# Shaping a minibinder against a GGDEF domain

The target is a GGDEF domain-containing protein from Arcobacteraceae, and the sequence shown may represent just one domain. Its site is a stretch of β-sheet with neighbouring loops and helices.

Target sequence: MFNGDYAVVFYDIDHFKNINDKYGHNCGDAVLKSFAGILKNLTRKEDVIARYGGEEFIALINYQDEIEVERYVKRVKKALSNSNFIYKEANIKLKFSAGVTYRNKYNSFQEAKKRADELLYEAKHKGRDRIILDNGTEI

Starting minibinder, 68 residues: MTEAEFNALPPRQQDFLAHIAEAYPEGQDLILIVMPPDPSAPMQVYEGEDARRAARLIRRIARRRRAR

The predicted pose of the binder on its target:
């Protein structure tokens, strides 16, 4: 009955500007495609992922049990930590920050999205390389 | 993306995509990765000009629905 059985996830690639500055924009584009590929490989039926800005991604992640969302973002973090992104001669380790809200805690998608963005901002300012959920969990 | 493809998506996907398309300020950096409801159907990826066209289509549909 409720449209609140999905999570909103905002991702931001840590230090993406540094990658562009050091290796050029073609490398940055390859990094974005690689990150999108990891997200794509881990998405499930009826999920949606959008690249929303330069290095920001937003996702709609469906779930039946809220723990599924925590498991999903942990898998993304693990998949990225196990990856080496090679561009020409560069070997780049990628990290990300993320904010996660469970849609059903909010009166609207806009409120859930705004809160996820605030949590992403907090993750970045706590030192990056972390995921903050609206239930107090930090990964 | 065609209008028929968009209309075939589950309502929550349609609403999410409409929100993203309407908030999308320039259309130049948008990438859409959509998992269709049919598990045998391939993942749909829109980037570059394809993403811009999809966003314009989605915005047009959303405006039409509001205007009735």

All structures and binding effects described here come from computation rather than experiment. Each mutant is made from the running best, initially the starting design, and compared with it.

## The second helix and first strand

The first mutant changes binder glutamine 13 to alanine. This second-helix residue hydrogen-bonds to the backbone of target Glu46 and Asp47 and rests against Val48. The mutant ranks worse. No reliable bound structure emerges, but alanine's inability to make those bonds is a plausible cause.

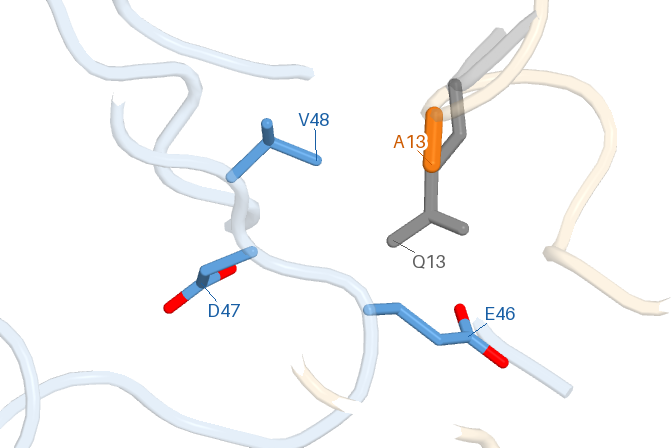
Glutamine 13 to alanine, with the old side chain gray, the new one orange, and target Glu46, Asp47 and Val48 blue. Here and below, any dashes link polar atoms that lie close in one sampled model; a bond that most other predictions lack is treated as absent in the text.

In the binder's first strand, methionine 35 to asparagine replaces a residue lying along target Thr43 through Glu46. Predicted affinity hardly changes, and methionine stays. Asparagine bonds to the backbone of target Arg44, perhaps offsetting lost packing.

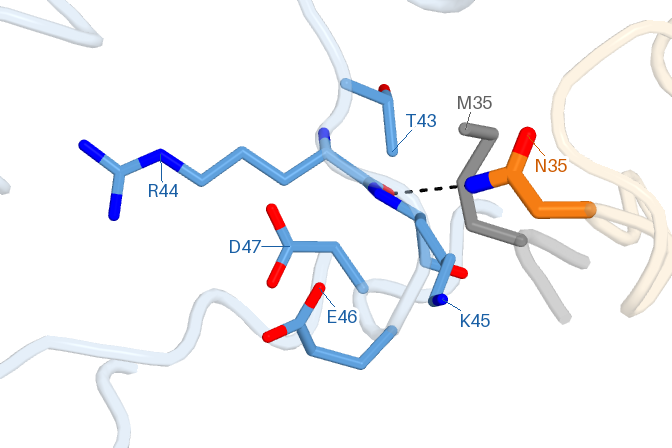
Methionine 35 to asparagine, beside target Thr43 through Asp47.

Isoleucine 31 to glutamate alters a strand residue that touches target Arg51 and pairs with its backbone. This mutant ranks far better and becomes the running best. Glutamate keeps the pairing and adds a salt bridge to Arg51, while binder Asp29 gains a backbone bond to target Gly53. Complementary charge probably contributes.

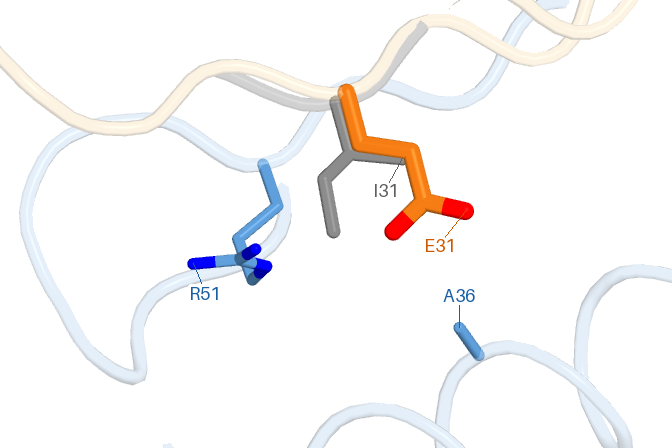
Isoleucine 31 to glutamate, near target Ala36 and Arg51.

Tyrosine 24 to asparagine changes a binder loop residue that only grazes target Tyr52. The ranking is about level, so tyrosine remains. Asparagine bonds to the Tyr52 backbone, but binder Asp29 loses its bond to target Gly53, possibly an even trade.

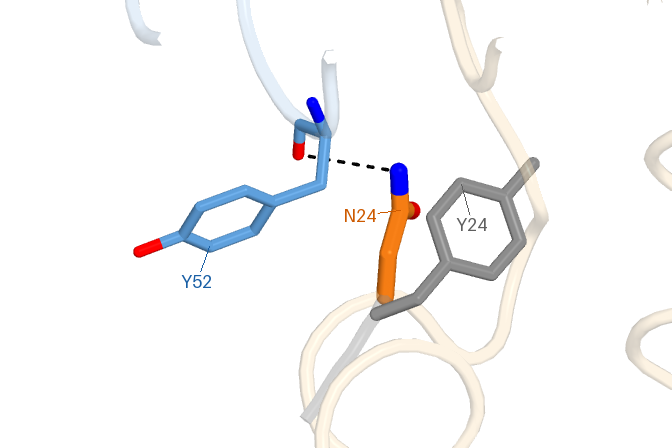
Tyrosine 24 to asparagine, beside target Tyr52.

## The hydrophobic patch and its polar borders

Phenylalanine 16 to tyrosine adds a hydroxyl to a ring that projects from the binder helix among target Val48, Ile58, Ala59, Leu60 and Phe109. The substitution is expected to hurt. Tyrosine hydrogen-bonds to target Asn62 and leaves Ile58, Ala59 and Phe109, suggesting that its polar tip draws the ring off the nonpolar patch.

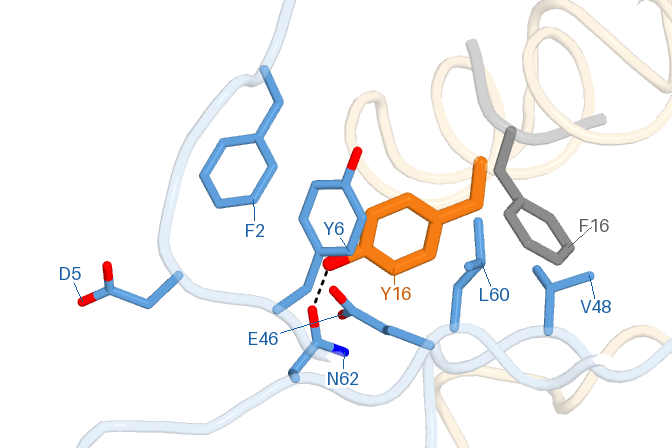
Phenylalanine 16 to tyrosine, with target Tyr6, Val48, Leu60 and Asn62.

Glutamate 31 to arginine reverses the binder charge paired with target Arg51. Predicted affinity is far lower. The backbone bond survives, but positive charges now sit close together and probably repel. Binder Leu17, Ile20 and Asp29 also lose contacts.

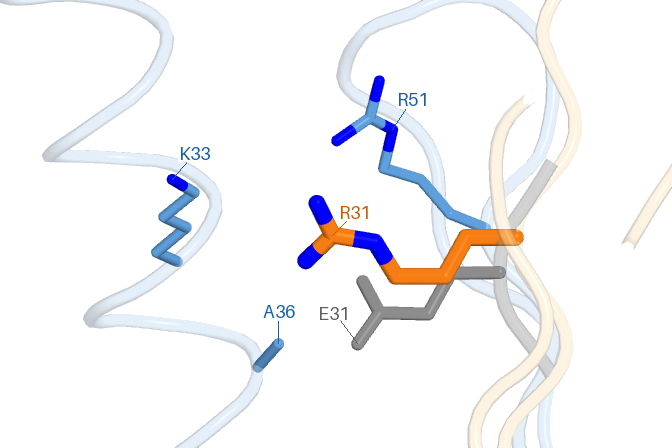
Glutamate 31 to arginine, near target Lys33, Ala36 and Arg51.

Phenylalanine 16 to isoleucine replaces the binder's ring on the nonpolar patch with a smaller, branched side chain. The mutant ranks far worse and cannot be placed confidently on the target. Taken with the tyrosine result, this suggests that the patch needs both the reach and the nonpolar character of phenylalanine.

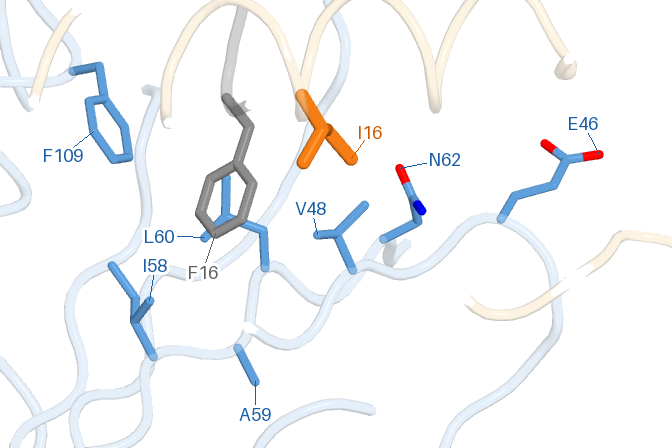
Phenylalanine 16 to isoleucine, with target Val48, Ile58, Leu60 and Phe109.

Arginine 12 to threonine shortens a binder helix residue that touches target Tyr6 and bonds to Asn62 and the Asp5 backbone. The ranking barely moves, and arginine is retained. Threonine keeps only the Tyr6 contact, and binder Glu31 loses its salt bridge. The contacts do not explain this tolerance, which cautions against crediting that bridge alone for the earlier gain.

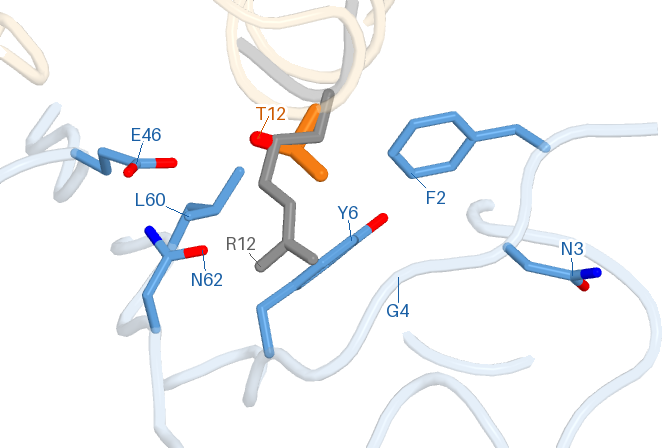
Arginine 12 to threonine, near target Tyr6, Glu46 and Asn62.

A double mutant combines leucine 30 to phenylalanine with glutamate 31 to lysine, at strand positions contacting target Tyr52 and Arg51, respectively. Together they are expected to hurt greatly. Phenylalanine merely brushes Arg51, and lysine cannot form the salt bridge. An unfavorable positive charge would fit the arginine result, though the effects cannot be separated.

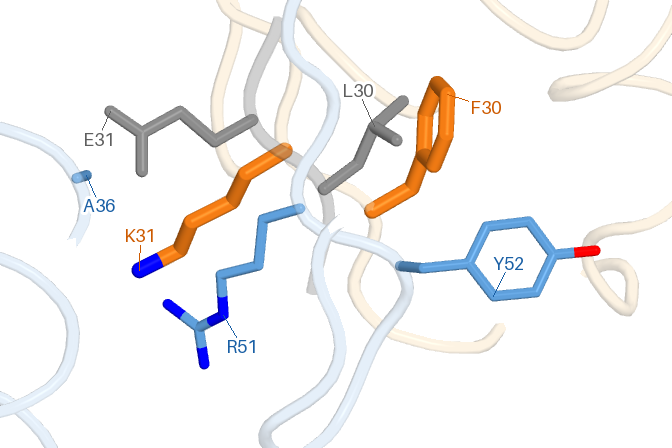
Leucine 30 to phenylalanine and glutamate 31 to lysine, beside target Arg51 and Tyr52.

## The loops around the strand

Aspartate 29 to glycine comes with methionine 43 to glutamine. In the binder's loops, the aspartate pairs with the backbone of target Gly53, and the methionine leans on target Lys40. Predicted affinity is essentially unchanged, and neither is adopted. Both contacts persist, presumably because backbone pairing needs no side chain and glutamine approximates methionine's length.

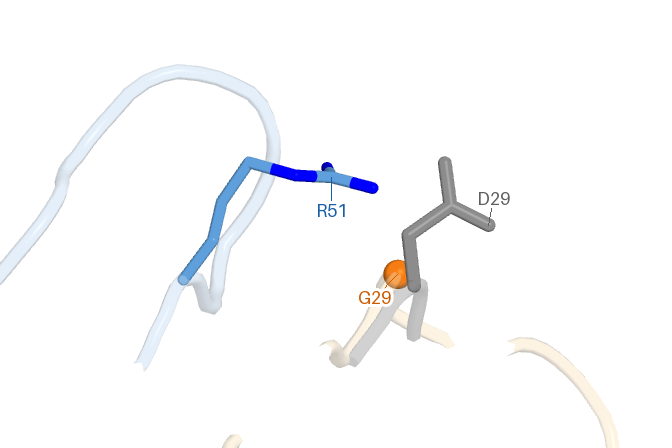
Aspartate 29 to glycine, near target Arg51.

The next mutant joins methionine 35 to asparagine with methionine 43 to glutamine, replacing binder residues that lie against target Thr43 through Asp47 and against Lys40, respectively. It ranks better, and both substitutions enter the running best. Both amides hydrogen-bond to target Thr43; the asparagine also reaches the backbone of target Asp47, and the glutamine that of Lys40. Neither helped in its earlier setting, so they may cooperate in a polar network.

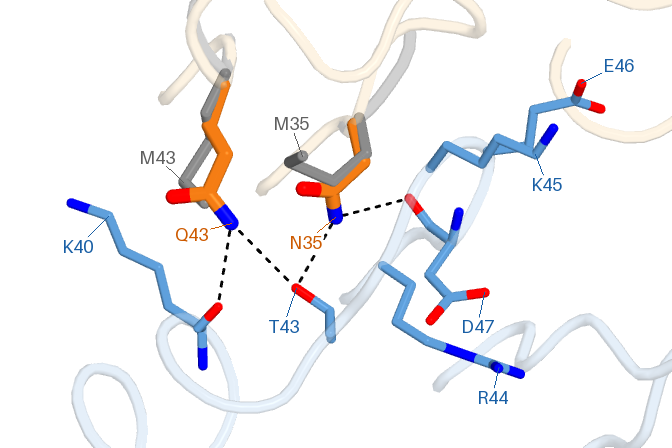
Methionine 35 to asparagine and methionine 43 to glutamine, with target Lys40 and Thr43 through Asp47.

## The surfaces around target Glu46 and Tyr52

Arginine 12 to tyrosine replaces a binder side chain now bonded to target Asn62 and the backbone of Gly4 and Asp5. Predicted affinity is lower. Tyrosine exchanges these bonds for one to the backbone of target Glu46, while binder Pro10, Gln13 and Phe16 lose some packing. Since threonine is tolerated in an earlier design, the bulky ring may matter more than the missing arginine.

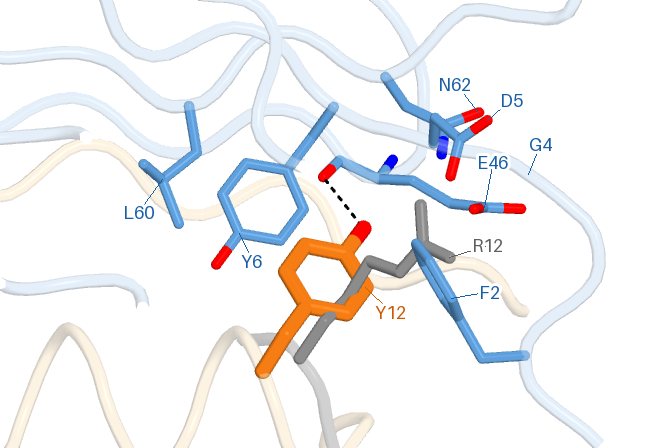
Arginine 12 to tyrosine, near target Phe2, Tyr6, Glu46 and Asn62.

Proline 10 to leucine changes a binder loop residue resting on target Glu46. The substitution is expected to help and joins the running best. Leucine keeps that contact, binder Arg12 gains a salt bridge to Glu46, and the backbones of binder Asp38 and Ala41 bond to target Lys45, although some other contacts disappear. Replacing the rigid proline may let the neighbouring helix settle more favorably.

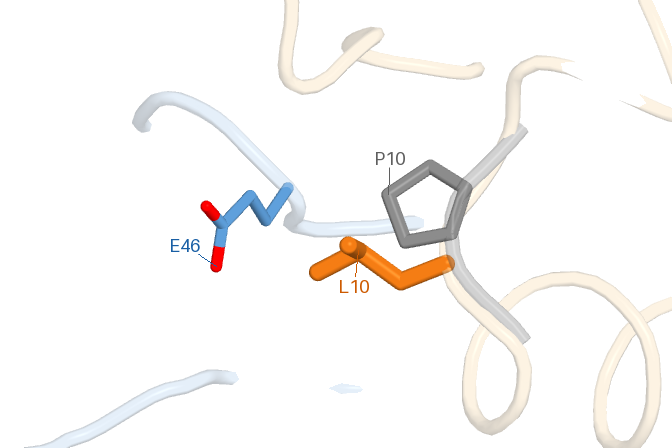
Proline 10 to leucine, beside target Glu46.

Tyrosine 24 to asparagine returns, with the binder's ring now packed against target Tyr52. The mutant ranks about the same and is set aside. A new bond to the Tyr52 backbone plausibly compensates for the lost packing.

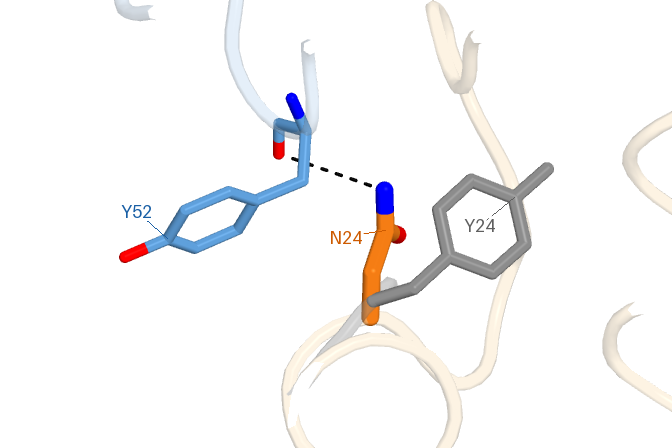
Tyrosine 24 to asparagine, with target Tyr52.

Leucine 10 to histidine puts a polar ring at the binder loop position touching target Glu46. Little effect is predicted, so leucine stays. Histidine scarcely reaches Glu46, and binder Arg12 loses its salt bridge. The earlier gain may therefore owe more to removing proline than to either contact.

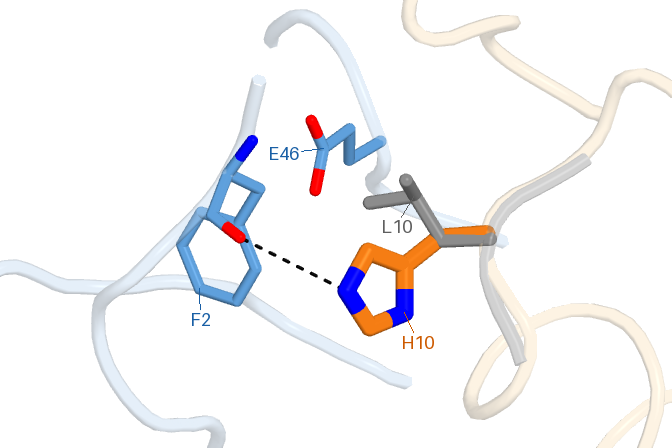
Leucine 10 to histidine, near target Phe2 and Glu46.

Leucine 30 to glutamine makes a binder strand residue polar where it meets target Tyr52. The mutant ranks worse. Glutamine leaves Tyr52 and only skims target Arg51, as phenylalanine does, suggesting that leucine's fit against the ring matters.

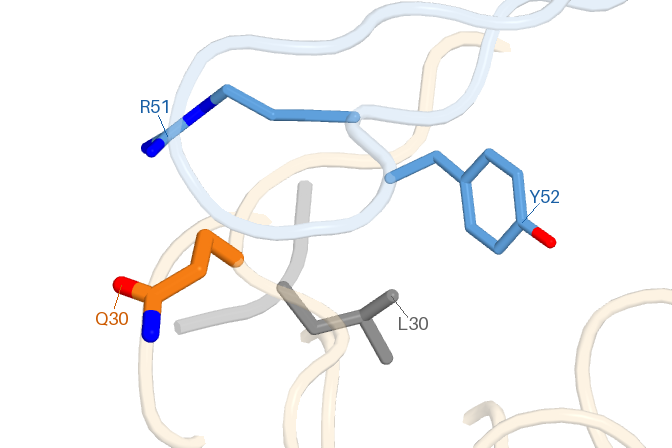
Leucine 30 to glutamine, beside target Arg51 and Tyr52.

## The whole interface

The best design overall carries proline 10 to leucine, isoleucine 31 to glutamate, methionine 35 to asparagine and methionine 43 to glutamine. It ranks far better than the start, and its interface is predicted with confidence.

Final sequence: MTEAEFNALLPRQQDFLAHIAEAYPEGQDLELIVNPPDPSAPQQVYEGEDARRAARLIRRIARRRRAR

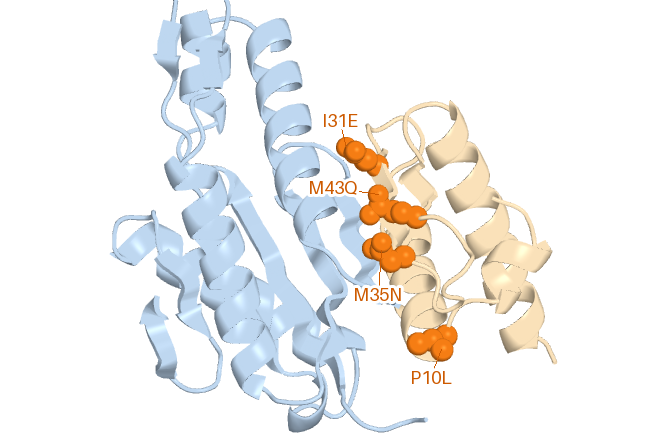
The final complex, with the target pale blue, the binder pale orange, and side chains that differ from the start as orange spheres.

The predictions favor a binder strand paired with the target's sheet, with glutamate at position 31 facing target Arg51 and leucine at 30 against target Tyr52. On the binder helix, they favor phenylalanine at 16 for the nonpolar patch and glutamine at 13 for the backbone of target Glu46. Amides at binder positions 35 and 43 are favored together around target Thr43, as is leucine or histidine in place of proline at 10.

Binder positions 24 and 29 appear more forgiving, and 12 accepts threonine. The predictions argue against positive charge at 31, glutamine at 30, tyrosine or isoleucine at 16, alanine at 13 and tyrosine at 12.